The target was small ribosomal subunit protein bS16.

Target sequence: MVRLRMKSFGRRHRPFFRICAMDIRSPRDGRAIEELGHHDPMVRNVDARTVLNVSRIRYWLSVGAQPSDKVQALLNRYKITKPAPGEHWEVPEAPAATPAPASLSQAPAAAPTAPSAS

Starting binder sequence: PSPDDREENREIIDAFADHFEYYAAEAAKNGEFSEEALEFVSGIHDFFKDDPDALFMELLKASMDRMRANYGDDPKAMRAARDLLEKIIALYQ

Predicted complex (target, then binder):
């Protein structure tokens, strides 16, 4: 089972967070299966604070990954839901900011197989 | 919240409380808040605005507890911490 979690990676003087797919059976400090984005609260442009790989997040949701409460709040803010079979994407009322464009656009072929190691 | 969510929340709160301490101590030394300290205030507001109020209150408590532990004998640092706290609260509501 996979969770979508926020992990702190900041230095002592600058907070920085990553959104990660994690195997629930891994140790709490274990390696992420995949990095799905980040949040830097110190970026002056509020719209650029959050960078999310939306296509990869939607893939993990489609295979049953469970977001933490904090990650779920972030997904709600940016209107990211799992693909439905009929695939109606609901658009909530617009937030004050839009997400930055995903820096890792969708290329699943570039992320091969191998989450195997461990 | 689940135990895993509580662990995640603690990690997040610790990161922000550490930086709260840094910016409060900086302001006490310099006599004013830097641009980075003011950006941190904005960053907290944006980060926590969709979360339960209880989580935000845990952050405020953790920040002041850290200040008391490390700067409790320093009146300038404790005043700067209260001033920083008030800025954060004012933006939150």
């Amino acid at each position: 089972m996979v969770r979508l979690r926020m992990k702190s990676f900041g230095r002592r003087h600058r907070p920085f967070f990553r959104i990660c797919a994690m195997d629930i059976r891994s140790p709490r400090d274990g390696r992420a299966i995949e990095e799905l984005g980040h949040h830097d609260p110190m970026v002056r442009n509020v719209d650029a604070r959050t960078v999310l790989n939306v296509s990869r997040i939607r893939y993990w949701l489609s295979v049953g990954a469970q977001p933490s409460d904090k990650v779920q709040a972030l997904l709600n803010r940016y209107k990211i839901t799992k693909p439905a079979p009929g695939e109606h994407w609901e658009v909530p009322e617009a937030p004050a900011a839009t997400p930055a464009p995903a820096s890792l656009s969708q290329a699943p072929a570039a992320a091969p197989t191998a989450p195997s190691a461990s | 919240p689940s135990p895993d969510d509580r662990e995640e929340n603690r990690e997040i709160i610790d990161a922000f409380a550490d930086h709260f301490e840094y910016y409060a101590a900086e302001a006490a030394k310099n006599g004013e808040f830097s641009e980075e300290a003011l950006e941190f205030v904005s960053g907290i507001h944006d980060f926590f605005k969709d979360d339960p109020d209880a989580l935000f209150m845990e952050l405020l408590k953790a920040s002041m507890d850290r200040m008391r532990a490390n700067y409790g004998d320093d009146p300038k640092a404790m005043r700067a911490a209260r001033d920083l706290l008030e800025k954060i609260i004012a933006l939150y509501q």

All structures and binding effects described here were predicted by computation, and none was measured.

The first design was H19Y+F47G. In the binder's first helix, H19 lay against target R12, H13, R14 and P15 and hydrogen-bonded to that loop's backbone. In its second helix, F47 rested on target M6, F17, H39 and K70. Predicted binding was greatly reduced, and no reliable bound arrangement emerged. Losing the phenyl ring was a plausible cause, though the two mutations could not be separated.

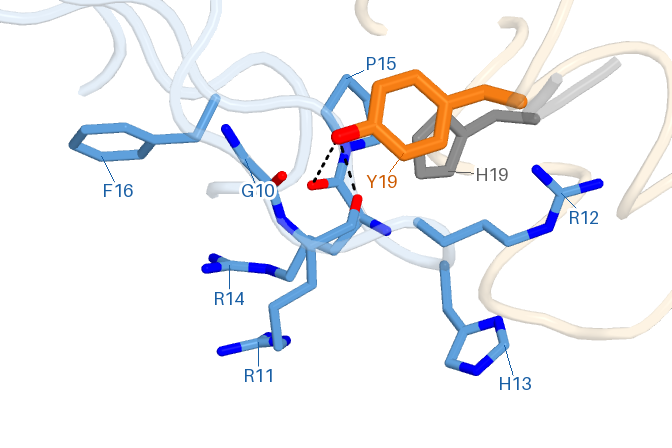
H19Y beside target residues R11 to P15, with the old side chain gray, the new one orange and the target blue. The close-ups each come from a single predicted structure, whose polar contacts are dashed; only those that persist from model to model count as bonds in the text.

D50P, also made on the starting binder, replaced a loop aspartate that formed a salt bridge with target R77. Predicted affinity decreased. Proline made no lasting target contact, and binder D5, E11 and H19 each lost some contact too. The missing charge or a stiffer loop may have shifted the binder.

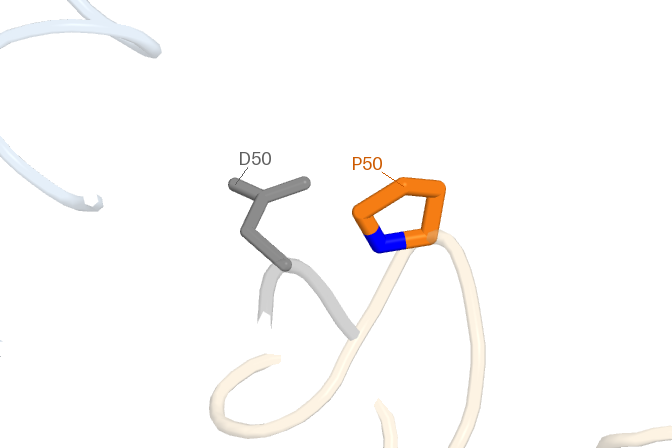
D50P, with the old binder laid onto the new pose and no target residue near enough to draw.

F47W enlarged the binder ring that sat among target M6, F17, H39 and K70. The mutation was predicted to be harmful. Tryptophan kept those partners and reached target L74, but binder H19 and Y23 lost hydrogen bonds and binder E39 left target M42. The extra bulk probably disturbed the fit elsewhere.

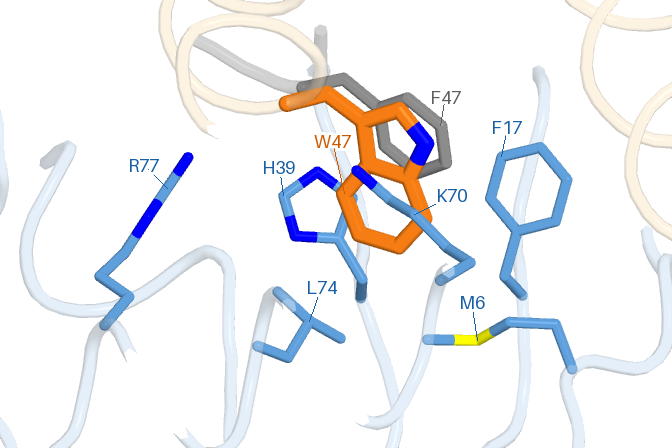
F47W among target M6, F17, H39, K70, L74 and R77.

E36A+D51E changed binder E36, which only grazed target M42, and binder D51, which was salt-bridged to target K70. This design was inferior by the score. Both positions kept their contacts, while packing lapsed between binder D5 and target D69 and between binder K49 and target R77. These small differences did not clearly explain the result.

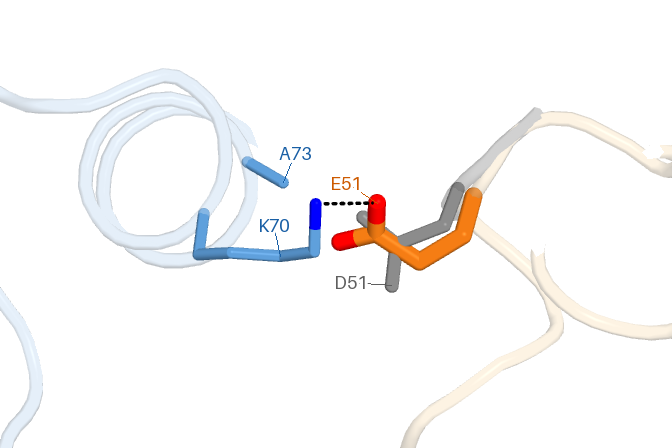
D51E beside target K70 and A73.

G43S added a side chain where the binder's second helix passed lightly over target P41 and R49. Predicted binding was essentially unchanged, so the starting binder remained the current lead. Serine settled against target P41, but binder F16 and H19 lost some contact with the target loop from R11 to P15, perhaps cancelling the gain.

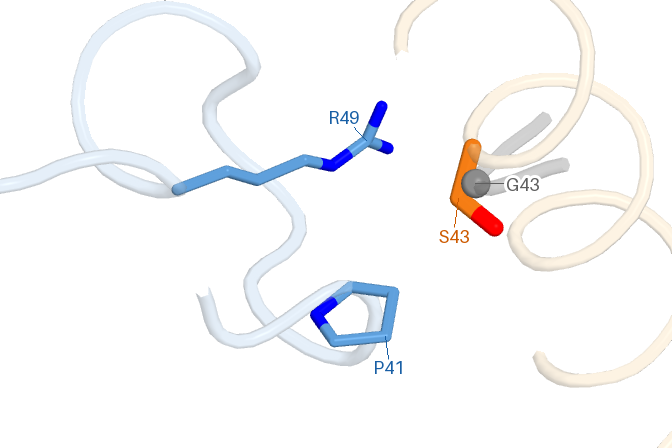
G43S beside target P41 and R49.

D4Q+D5H replaced two acidic binder residues. D4 paired with target R3 and R5, while D5 paired with target R3 and lay against target S68 and D69. The pair was predicted to destabilize the complex severely, and the binder could no longer be placed with confidence. Negative charge facing these arginines seemed important, although neither position was isolated here.

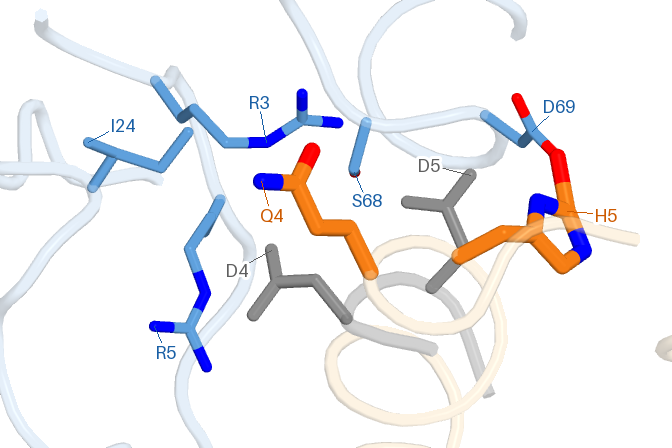
D4Q+D5H near target R3, R5, S68 and D69.

H19N put a smaller polar residue in place of the binder histidine that hydrogen-bonded to the backbone of target R11, R12 and R14. Predicted binding was improved, and this design became the current lead. Asparagine lay against target H13, R14 and P15 and kept the bond to R14. Binder E11 gained a salt bridge with target R5, though binder Y23 and E35 lost contacts with target M42 and R44. A compact amide may have suited the loop better while still satisfying its backbone.

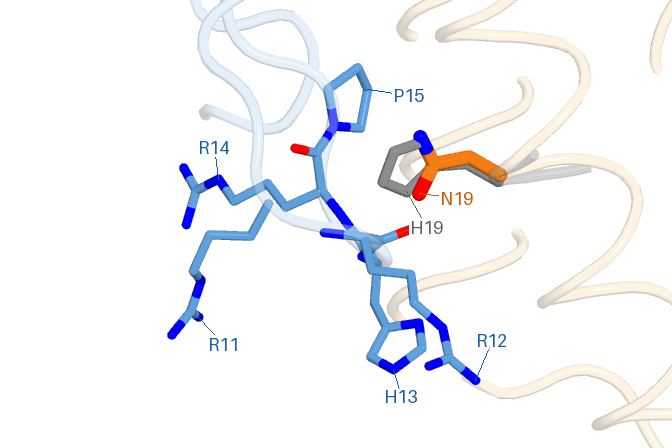
H19N against target R11, R12, H13, R14 and P15.

With H19N carried forward, D5Q neutralized a binder residue that paired with target R3 but also sat near the like charge of target D69. The mutation was predicted to be harmless, with no advantage, and was not kept. Glutamine hydrogen-bonded to the backbone of target D69. That bond and the relief of repulsion probably balanced the lost salt bridge.

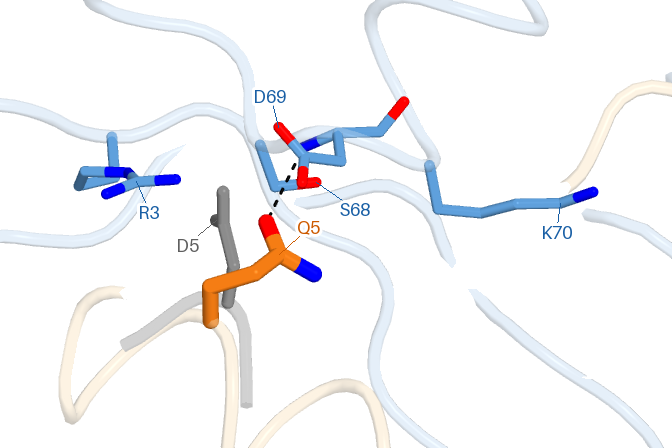
D5Q near target R3, S68, D69 and K70.

E8R+D50P altered binder E8, which touched target R5 and hydrogen-bonded to target S68 and the M6 backbone, along with binder D50, the partner of target R77. Predicted affinity decreased sharply, leaving no dependable model of the complex. D50P alone had cost less in the starting binder, suggesting that arginine added to the damage, perhaps by bringing a long cation to an already basic patch.

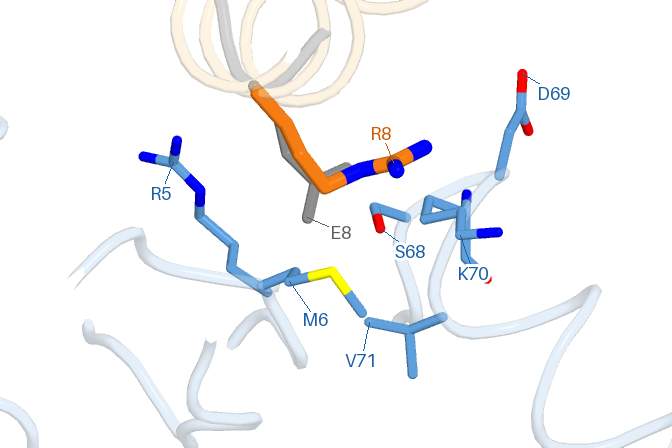
E8R laid onto the earlier design's pose, near target R5, M6, S68 and K70.

Y22N removed a binder ring that leaned on target H13. The design was far inferior by the score. Asparagine still touched that histidine and even hydrogen-bonded to it, while binder E11 lost its hold on target S8. A broad aromatic face may have mattered more than a hydrogen bond, but the contacts did not fully account for so large a drop.

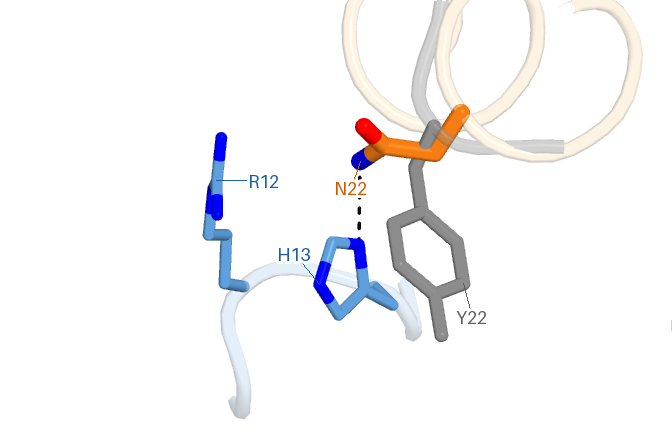
Y22N beside target R12 and H13.

N19Y replaced the binder asparagine that touched target H13, R14 and P15 and bonded to the R14 backbone. Predicted binding was reduced. Tyrosine retained the packing without the hydrogen bond, which suggested that this loop favored a short side chain with its polar group close to the target backbone.

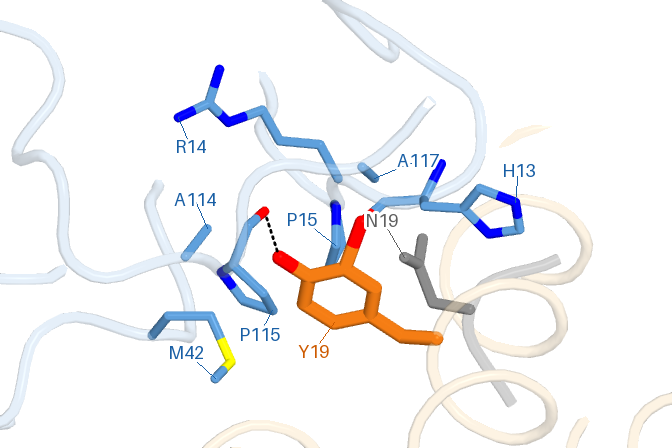
N19Y near target H13, R14, P15 and M42.

D4E+I12M lengthened binder D4, the partner of target R3 and R5, and exchanged binder I12, which sat against target M6, F17 and K70. Together they were predicted to be very harmful. Glutamate hardly reached target R3 and formed no salt bridge, methionine missed target M6, and binder E11 parted from target R5. The placement of the acid may have mattered as much as its charge, though either mutation could have contributed.

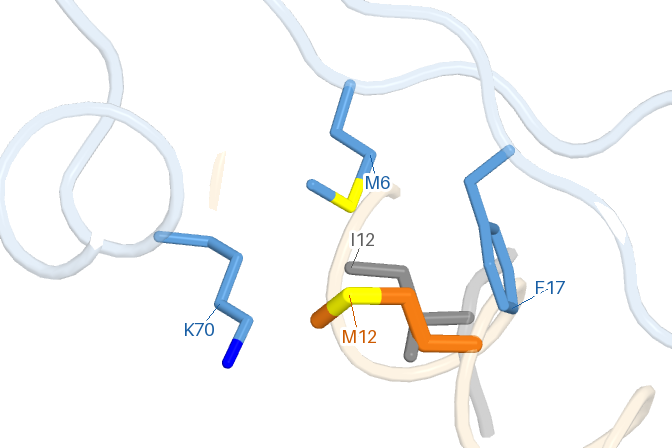
I12M beside target M6, F17 and K70.

E39I replaced a glutamate in the binder's second helix that lay along target M42 and R44 and formed a salt bridge with target R49. Predicted affinity increased, making H19N+E39I the current lead. Isoleucine kept the packing and gave up the bridge. Binder E35 regained its pairing with target R44, while binder E11 lost its own with target R5. A branched nonpolar side chain probably suited the methionine and the aliphatic stem of the arginine.

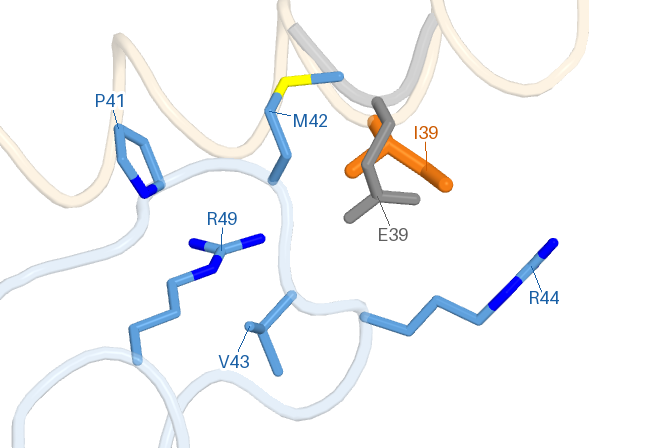
E39I among target P41, M42, V43, R44 and R49.

F16K put lysine where a binder phenylalanine contacted target P15, F17 and P41. The mutation was predicted to destabilize the complex greatly, and no trustworthy binding mode was found. The likely reason was the cost of burying a charge in a nonpolar patch, compounded by loss of the ring.

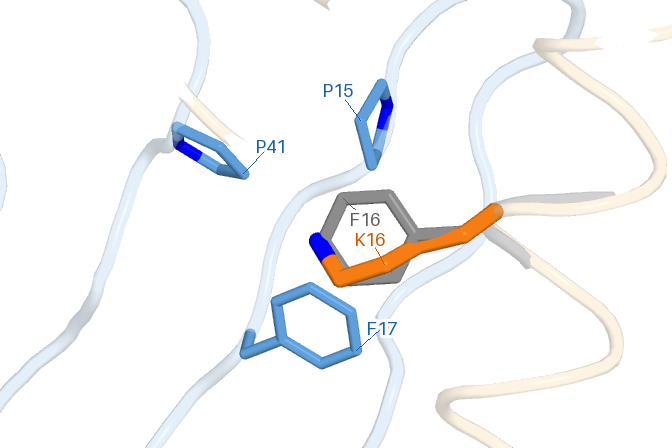
F16K laid onto the earlier design's pose, beside target P15, F17 and P41.

E11D+E36N shortened two binder glutamates. E11 touched target K7 and S8 and bonded to the S8 backbone, whereas E36 only brushed target M42. Predicted binding stayed about the same, and the current lead was retained. Binder D11 paired with target R28 instead, and binder S2 gained a hydrogen bond to target R3. One set of polar contacts had apparently substituted for another.

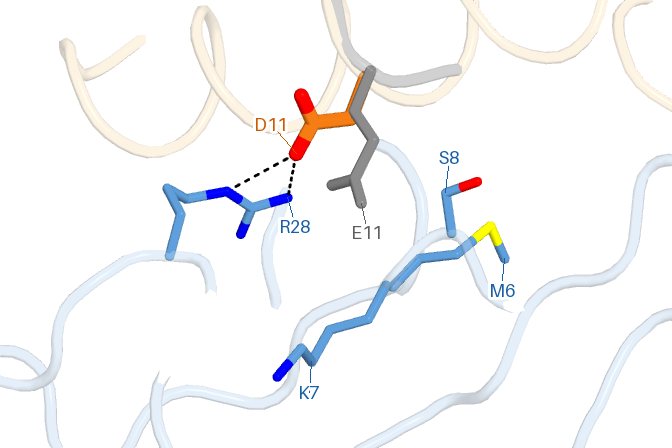
E11D near target M6, K7, S8 and R28.

I12M+Y23I changed binder I12, which in the current lead rested only on target F17, and binder Y23, which made marginal contact with target H13 and M42. The design was superior by the score, and both mutations joined the current lead. Methionine reached target F17 and K70, while isoleucine had no consistent partner. Binder D18 gained hydrogen bonds to target H13 and binder D4 paired with target R28, though binder N19 let go of target R14. The first helix may have settled into a better position, but neither mutation could be credited alone. The tolerance of methionine here also pointed to D4E as the likelier problem in D4E+I12M.

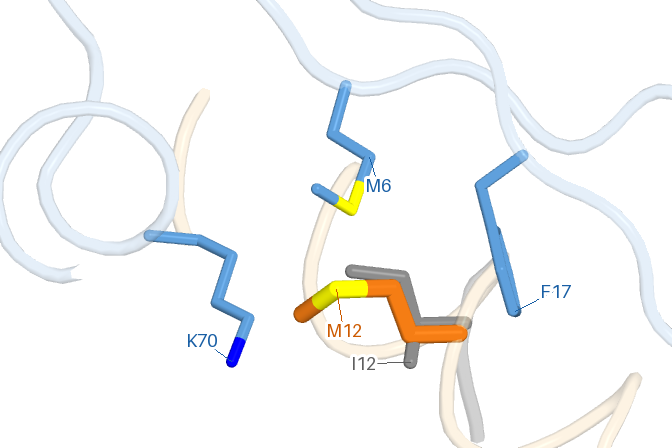
I12M with target M6, F17 and K70 around it.

F47S+D51E replaced the binder ring lodged among target M6, F17, H39 and K70, and extended the binder aspartate paired with target K70. Predicted binding was reduced. Serine hydrogen-bonded to target H39 but lost the ring's packing, and glutamate kept only the salt bridge. Lost nonpolar contact was a likely cause, although D51E, never tested alone, may have contributed.

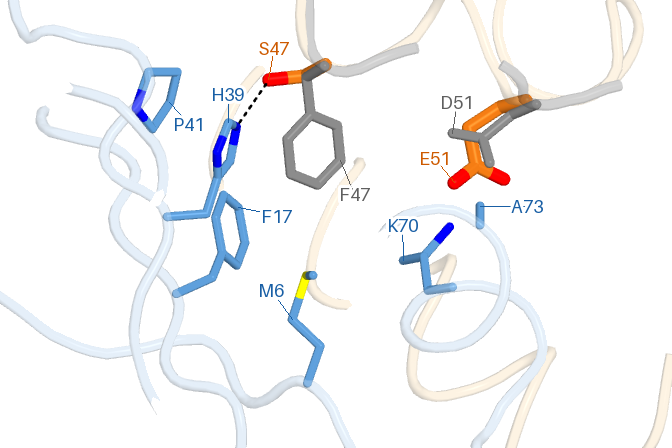
F47S+D51E near target M6, F17, H39 and K70.

F16L+I39K changed binder F16, which covered target P15, F17 and P41, and binder I39, which lay against target M42 and R44. Predicted affinity hardly moved, and neither mutation was adopted. Leucine held target P15 and F17, lysine kept the isoleucine's partners, and binder M12 gained contact with target M6. Leucine presumably preserved enough nonpolar surface, while the hydrocarbon stem of lysine may have stood in for isoleucine.

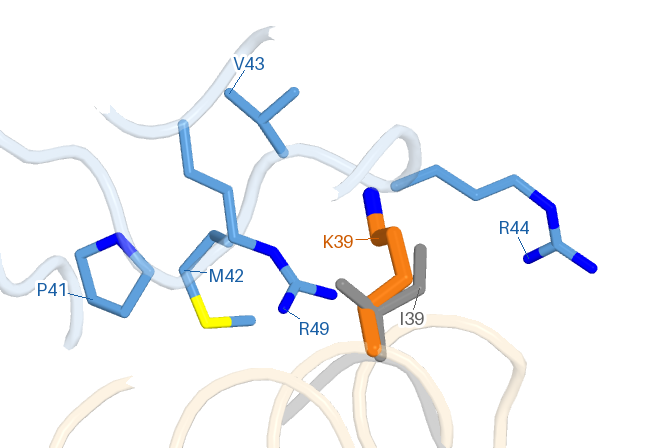
I39K among target P41, M42, V43, R44 and R49.

E36D shortened a binder glutamate that by then rested against target M42. Predicted binding was effectively unchanged, and the mutation was set aside. Aspartate only skimmed that methionine, and target R28 switched its salt bridge from binder D4 to binder E7. Position 36 appeared to be peripheral.

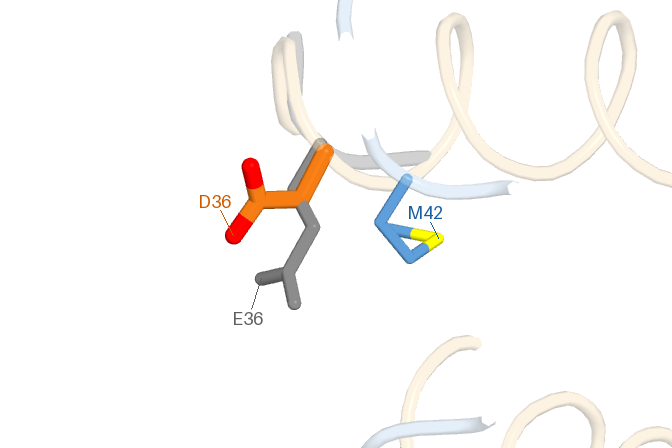
E36D beside target M42.

The best design overall was I12M+H19N+Y23I+E39I. Its predicted binding was greatly improved over the starting binder, and its interface was modelled with confidence.

Final binder sequence: PSPDDREENREMIDAFADNFEYIAAEAAKNGEFSEEALIFVSGIHDFFKDDPDALFMELLKASMDRMRANYGDDPKAMRAARDLLEKIIALYQ

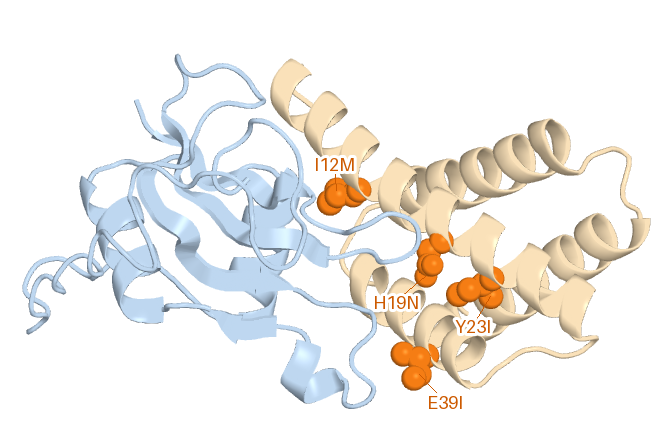
The whole final complex, with the target pale blue, the binder pale orange and the side chains that differ from the start as orange spheres.

Overall, the predictions favored two binder helices presenting a nonpolar center with acidic edges. At the center, binder M12, F16 and F47 together covered target M6, P15, F17, H39, P41 and K70. Phenylalanine was the best residue tried at 47, and position 16 appeared to need a hydrophobic side chain, with leucine tolerated in a paired change. At binder position 39, packing against target M42 and R44 seemed worth more than a salt bridge. Along the target loop around H13, the preferred binder residues were a compact asparagine at 19 and an aromatic tyrosine at 22, with D18 supplying hydrogen bonds in the final model.

At the edges, the favored designs kept binder D4 near target R3, binder E8 bonded to target M6 and S68, and binder D46, D50 and D51 facing target R49, R77 and K70. Binder positions 5, 11, 36 and 43 accepted modest polar substitutions. The predictions argued against lysine at 16, tyrosine at 19, asparagine at 22, tryptophan at 47 and proline at 50. On the less direct evidence of paired mutations, they also disfavored shrinking binder F47, neutralizing or lengthening binder D4, and reversing the charge of binder E8.